Nanobody design against a ribose-phosphate pyrophosphokinase N-terminal domain-containing protein

The starting design was a 126-residue nanobody, modelled with its framework face and CDR loops against a hydrophobic helix of the target and part of CDR3 running beside a target strand. The target was a ribose-phosphate pyrophosphokinase N-terminal domain-containing protein from the FCB group of bacteria.

Target sequence: MPELKLFAGRSNPRLAERIAKLVGQRLGECQIRNFSDGEIWVKYAENIRGSDVFIIQSTNPPADNLMELLIMVDAARRASARRVTAVIP

Starting design: QVQLVESGGGLVQAGGSLRLSCAVSGRTFSVYAVGWFRQAPGKEREFVAGIRWSTNRTYVADSAKGRFTISRDNAKNSVYLQMDSLKPEDTALYYCAALARIGRTGSGFIIPDLYWGQGTQVTVSS

The predicted pose of the binder on its target:
Amino acid sequence: MPELKLFAGRSNPRLAERIAKLVGQRLGECQIRNFSDGEIWVKYAENIRGSDVFIIQSTNPPADNLMELLIMVDAARRASARRVTAVIP
Amino acid sequence: QVQLVESGGGLVQAGGSLRLSCAVSGRTFSVYAVGWFRQAPGKEREFVAGIRWSTNRTYVADSAKGRFTISRDNAKNSVYLQMDSLKPEDTALYYCAALARIGRTGSGFIIPDLYWGQGTQVTVSS
């Protein structure tokens, strides 16, 4: 069976932790960084191949939050996640 | 569901300009954002610029800030990347991508995905 993995973007870390607690799971290890030139970089620091990936990210302005979600979805697909679901409060 | 077609790539001398177009069609009501990515040979695909579909608010990566401008023609559902002051380092295959809702779970969560165009080549000669 595909494993469920829960990850958070940076827009609302407090809400993400509350959702993780309600679901009874820990947030997965994901590195999200801005390089000095502002490029957003995302790396899933655990094996998500074949997993159902859930991303918790508020997409309220500024546009950065929505772009971060876009990049997190791309990174998850490139890491061969079976399914990606967004929790957008 | 959503289709994207890029155009406008080509060969241009350093310091020159080029305007890329991305025609977005299909279920455009489900689109949250459109972004431009690029991939140079032997490098990972990198984000360049994006536009929020609902508000036309923009974000440009620092590597392109001040030189590239993203915009949208709401009437045509087209997204443009105006590239000025081009450098040989900008040589890459440029893709547009749409972040769109493809469904919902039974609990109401969003199932997003990225739809990709086929890419348009930009080559900047010195």

Residues are numbered sequentially along each chain, without an antibody scheme. On the helix, binder Y32, A33 and R52 met target L66, binder F47 covered target M67 and I71, and binder F37, L99 and L114 gathered around target L70. Along the strand, binder I110 made a backbone hydrogen bond with target A86, with the binder's F109 and P112 packed to either side. Salt bridges joined binder R45 to target D74 and binder D113 to target R77. All structures and changes in binding described here were computed, not measured. Each variant was made from the best design up to that point, called the parent sequence.

R52->I + L99->M + T105->N + I111->H was predicted to weaken binding greatly. In the parent sequence, R52 had hydrogen-bonded to the backbone of target T59, and L99 had rested against target L69, L70 and V73, while T105 and I111 only grazed the strand. An isoleucine side chain cannot make the arginine's hydrogen bond, but the variant could not be placed reliably, and no single mutation could be blamed.

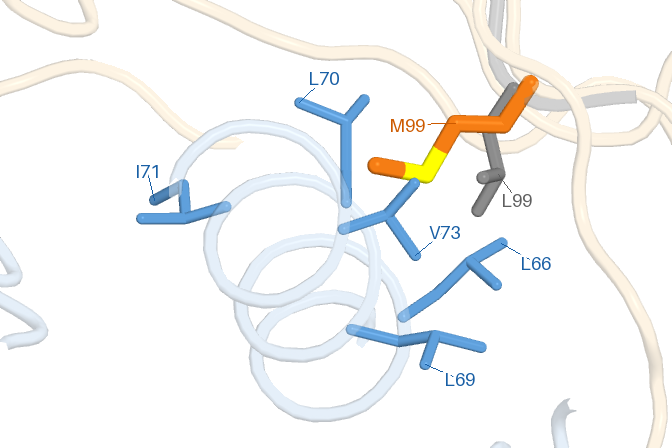
L99->M near target L69, L70 and V73, with the variant laid onto the parent's pose, the old side chain in gray, the new one in orange and target residues in blue. Here and below, any dashes link polar atoms that lie close in one sampled model; the text follows the consensus of the predictions, so the two can differ.

G35->F + L99->H + I111->V + D113->Y was expected to be a much weaker binder. It removed the charge that had paired with target R77, put a polar ring in place of the leucine on the helix, and added bulk at a glycine beside target L70. Any of these might have hurt, and there was no dependable pose to distinguish them.

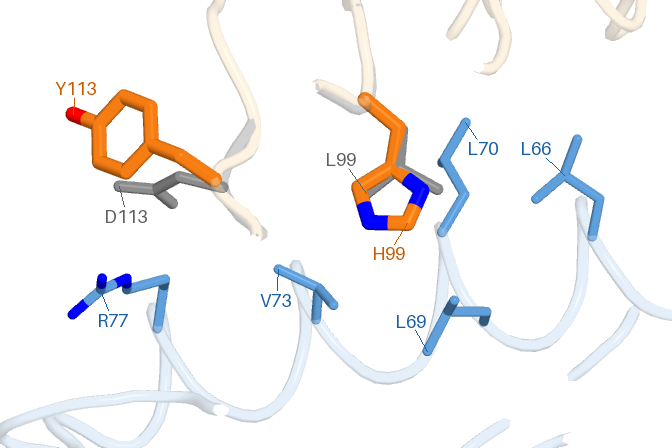
L99->H and D113->Y, laid onto the parent's pose, with target L69, L70, V73 and R77.

F109->I was predicted to weaken binding. The phenylalanine had lain against target F54, T85 and V87. A smaller, branched side chain may have covered that patch less well, although the variant's position was too uncertain to show this. The starting design remained the parent sequence.

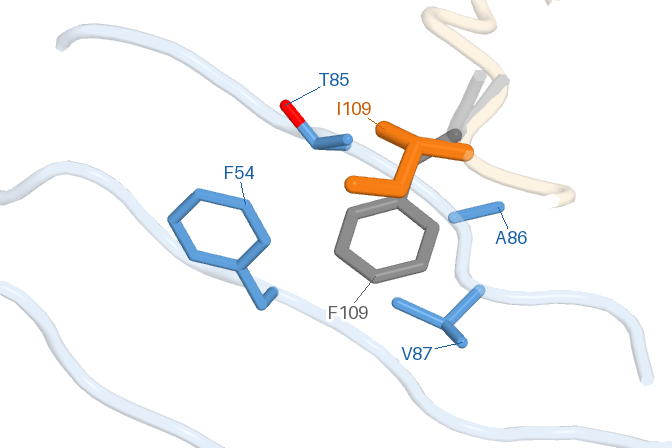
F109->I with target F54, T85, A86 and V87.

P112->A was predicted to strengthen binding, and the variant became the parent sequence. Proline had packed against target V84, T85 and A86, whereas alanine made a backbone hydrogen bond with A86. Proline lacks a backbone NH, so restoring that group probably helped CDR3 pair with the target strand. Binder I110 gave up its bond to target A86 and paired with target I88 instead. Farther away, binder Y32 reached target I88, binder F37 met target D74 and binder E44 formed a salt bridge with target R78, while binder L99 left target V73.

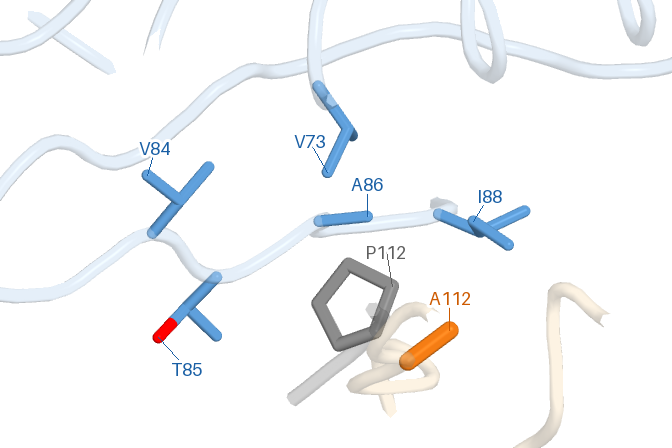
P112->A beside target V84, T85, A86 and I88.

F109->I, now made alongside A112, was expected to give a much weaker binder. In this parent sequence the ring spanned target I19, V87 and P89, and isoleucine kept only P89. Binder I111 picked up target V87, but binder D62 lost its hydrogen bonds to the backbone of target G38 and E39. In this background, isoleucine apparently could not cover the same surface.

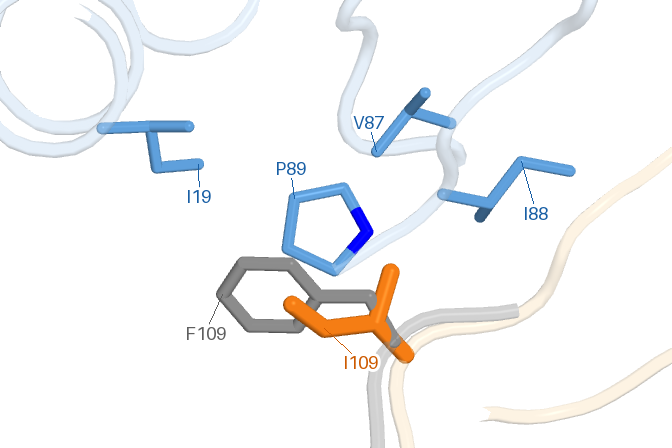
F109->I with target I19, V87, I88 and P89.

For R52->Q + L99->Y + F109->L + I110->T, the prediction was much weaker binding. All the replaced residues had been in contact: R52 with target T59 and L66, L99 with target L69, and F109 and I110 with the end of the target strand. No trustworthy pose emerged, so disruption at both helix and strand was only a plausible explanation.

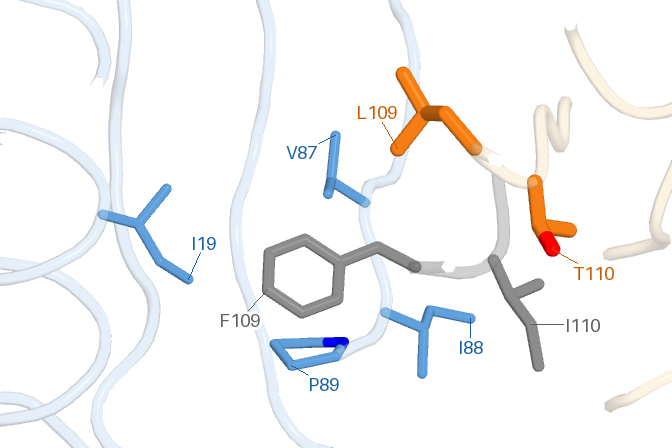
F109->L and I110->T, laid onto the parent's pose, near target I19, V87, I88 and P89.

Y59->W was predicted to weaken binding. This CDR2 tyrosine had hydrogen-bonded to the backbone of target G38 and I40 while lying against target I40, D64 and M67. Tryptophan touched G38, D64 and M67 but made neither bond, which suggested that the tyrosine hydroxyl had been useful here. A new contact between binder R57 and target A63 did not make up the difference.

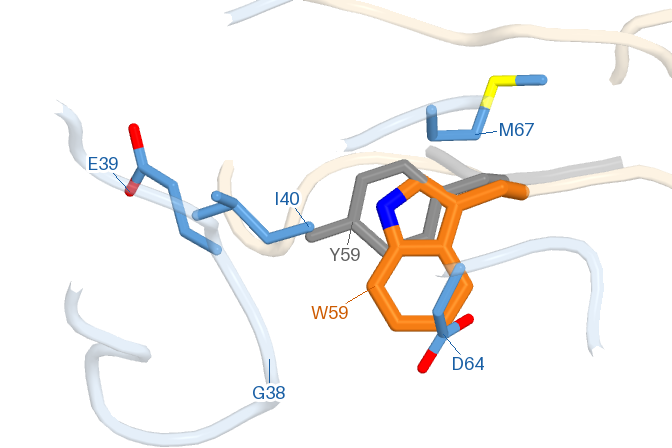
Y59->W among target G38, I40, D64 and M67.

D113->E was predicted to strengthen binding greatly and was carried forward. In the parent sequence, the aspartate no longer paired with target R77 and merely brushed target V84. Glutamate carries the same charge one methylene farther out, and it formed a salt bridge with target R83, so reach was the likely benefit. Binder Y32 also gained a hydrogen bond and packing with target T59, although binder Y59 drew away from target I40 and binder L114 from target L70 and D74.

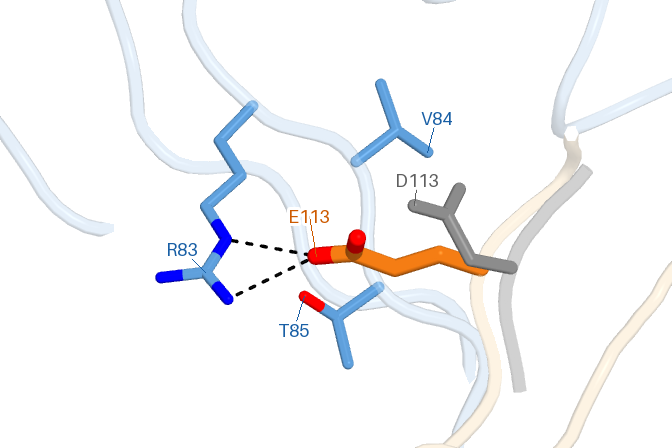
D113->E with target R83, V84 and T85.

F109->E was expected to be a weaker binder. Glutamate still lay along target V87 and P89 and added I88, but it did not reach target I19, and binder Y32 lost its hold on target T59. A charged group gives up favorable contact with water on such a nonpolar patch, which may explain the result.

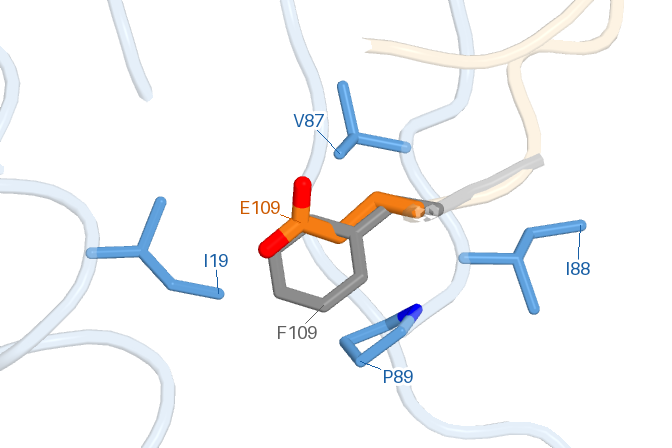
F109->E with target I19, V87, I88 and P89.

With A112->Y, binding was predicted to weaken sharply. The backbone bond to target A86 survived, the ring added packing against target A86 and I88, and binder F109 reached target L22. However, binder R52 lost its hydrogen bond to target T59, and binder L99 came off target L69. The large side chain seemed to fit only at the expense of other parts of the interface.

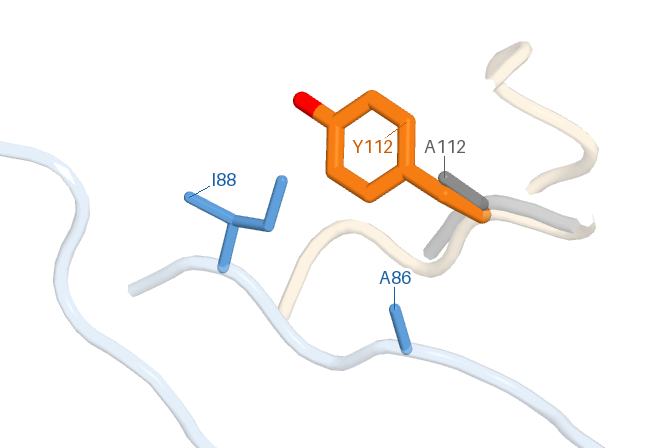
A112->Y beside target A86 and I88.

Y59->D + L99->N + I110->M + A112->G was expected to be a far weaker binder. Y59 had rested on target A63, D64 and M67, so an aspartate there risked repulsion from D64. Asparagine put a polar group where L99 had met target L69 and L70, and glycine may have loosened the strand pairing. These remained guesses, because the variant had no reliable placement.

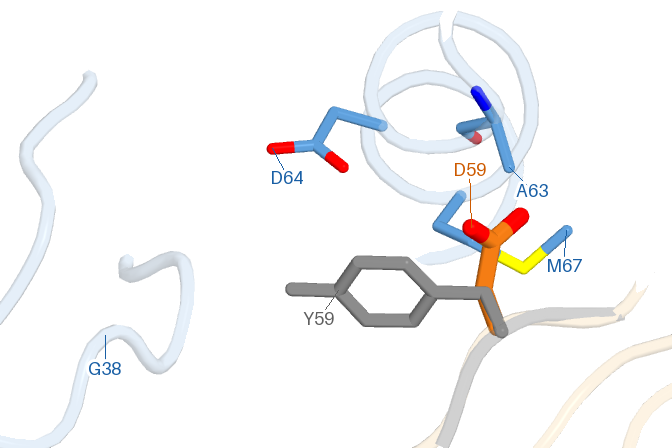
Y59->D, laid onto the parent's pose, near target A63, D64 and M67.

L99->V was predicted to weaken binding greatly. Leucine had packed against target L69 and L70. With valine the whole pose shifted, leaving that residue in only glancing contact with target I19, L22 and V87, and binder Y32 parted from target T59. Valine is also hydrophobic but is shorter and branches nearer the backbone, so leucine's length and shape appeared to help seat the binder on the helix.

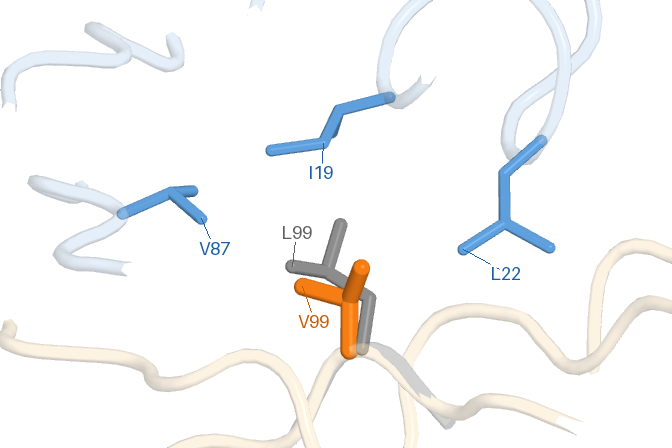
L99->V with target I19, L22 and V87, the old binder laid onto the new pose.

Y32->Q + I111->L was expected to be a stronger binder and became the parent sequence. In CDR1, the tyrosine's contacts with target T59, L66 and I88 disappeared, and glutamine made no lasting ones. In CDR3, leucine kept target T85 and extended to V87. Better packing on the strand was a reasonable explanation, but neither mutation was tried alone.

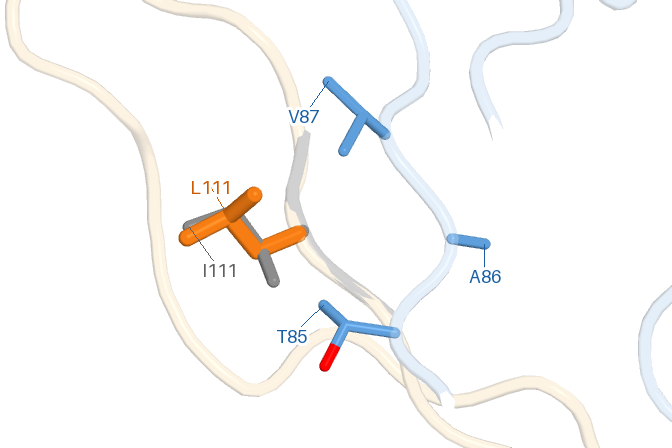
I111->L with target T85, A86 and V87.

S30->G + G35->P + R57->S + F109->I was predicted to strengthen binding, and all four mutations were kept. Proline packed against target L70, which glycine had hardly reached, while binder L99 lost target L69. I109 lay on target V87, I88 and P89, having traded I19 for I88. Binder positions 30 and 57 had no persistent contact before or after. Since F109->I alone had twice been unfavorable, its effect may have depended on its surroundings, or the other mutations may have outweighed it.

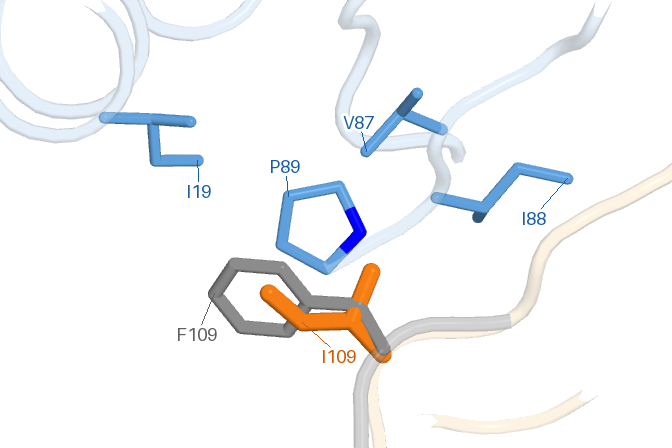
F109->I against target V87, I88 and P89, with target I19 also drawn.

I110->P was expected to give a weaker binder. The backbone hydrogen bond with target I88 persisted, as proline can still accept one through its carbonyl. But both this residue and binder I109 stopped packing against I88. That loss of hydrophobic cover probably outweighed a new contact between binder R45 and target R78.

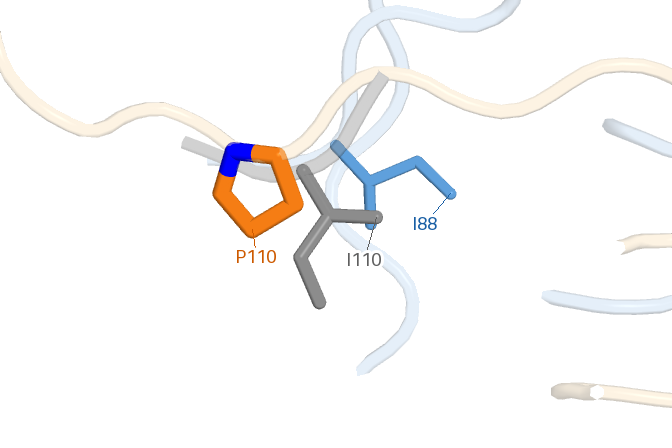
I110->P beside target I88.

P35->R + G50->E was predicted to weaken binding severely. P35 had sat on target L70, and G50 had just touched target M67. The variant yielded no credible pose, but two long, charged side chains would probably be hard to accommodate against this hydrophobic face.

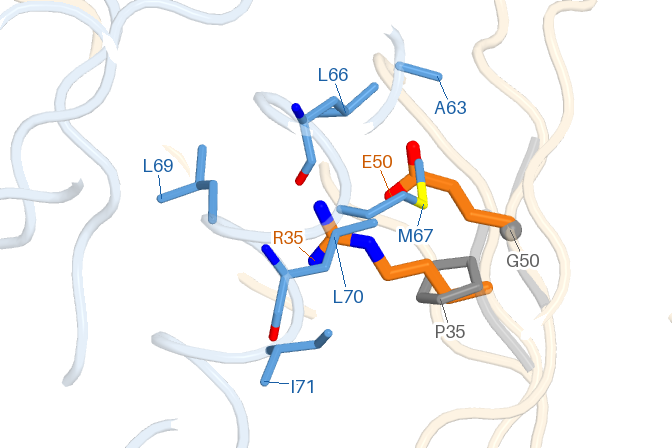
P35->R + G50->E, laid onto the parent's pose, facing target L66, M67, L70 and I71.

L114->G was expected to be a weaker binder. Leucine had packed against target V73, whereas glycine only skimmed target V73 and V84. The framework contacts also rearranged: binder F37, E44 and R45 made new contacts with target I71, W41 and D74 respectively, but E44 lost its salt bridge to target R78. Binder Y59 also left target D64. Lost packing and a more flexible CDR3 could both have contributed.

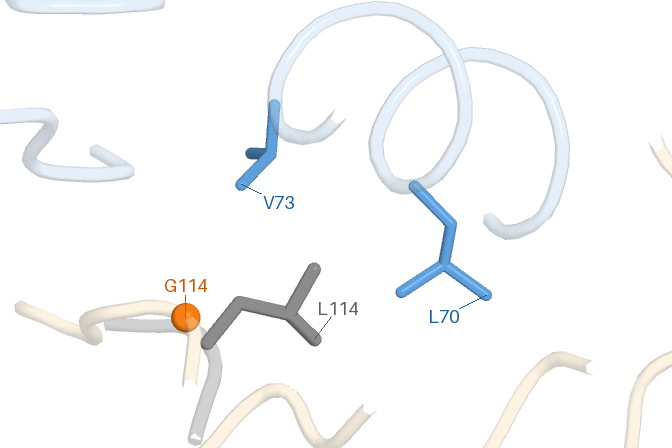
L114->G near target L70 and V73.

The best design overall carried S30->G + Y32->Q + G35->P + R57->S + F109->I + I111->L + P112->A + D113->E. It was expected to be a much stronger binder than the starting design, and its interface was modelled with confidence.

Final design: QVQLVESGGGLVQAGGSLRLSCAVSGRTFGVQAVPWFRQAPGKEREFVAGIRWSTNSTYVADSAKGRFTISRDNAKNSVYLQMDSLKPEDTALYYCAALARIGRTGSGIILAELYWGQGTQVTVSS

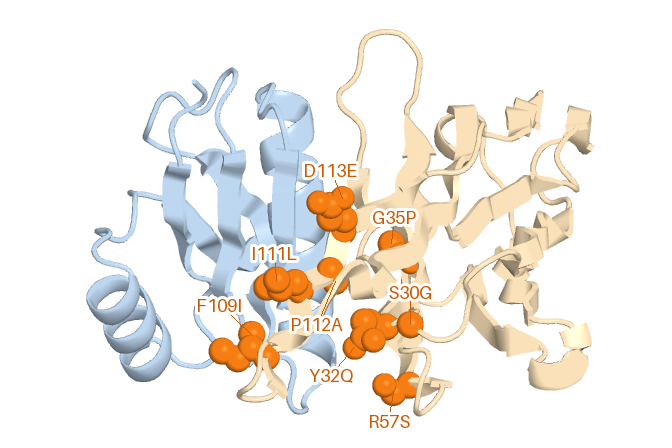
The whole final complex, with the target in pale blue, the binder in pale orange and side chains that differ from the start as orange spheres.

The predictions favored a binder that paired with the target strand from R83 to I88 while covering the neighboring helix. The clearest gains, each isolated by a single mutation, came from alanine at binder position 112, small and able to bond to the backbone of target A86, and glutamate at 113, long enough to reach target R83. Hydrophobic side chains at binder positions 109 to 111 covered target T85 and V87 to P89, although the best shape at 109 remained unsettled. On the helix, the predictions favored leucine at binder position 99 against target L70, leucine at 114 against target V73, and tyrosine at 59 over target D64 and M67. Binder P35, F47 and R52 added packing there, and binder E44 and R45 formed salt bridges with target R78 and D74, though none of these was tested alone.

The changes the predictions disfavored were proline at binder position 110 or 112, a bulky ring at 112, tryptophan at 59, shorter side chains at 99 or 114, and charges facing the target's hydrophobic patches.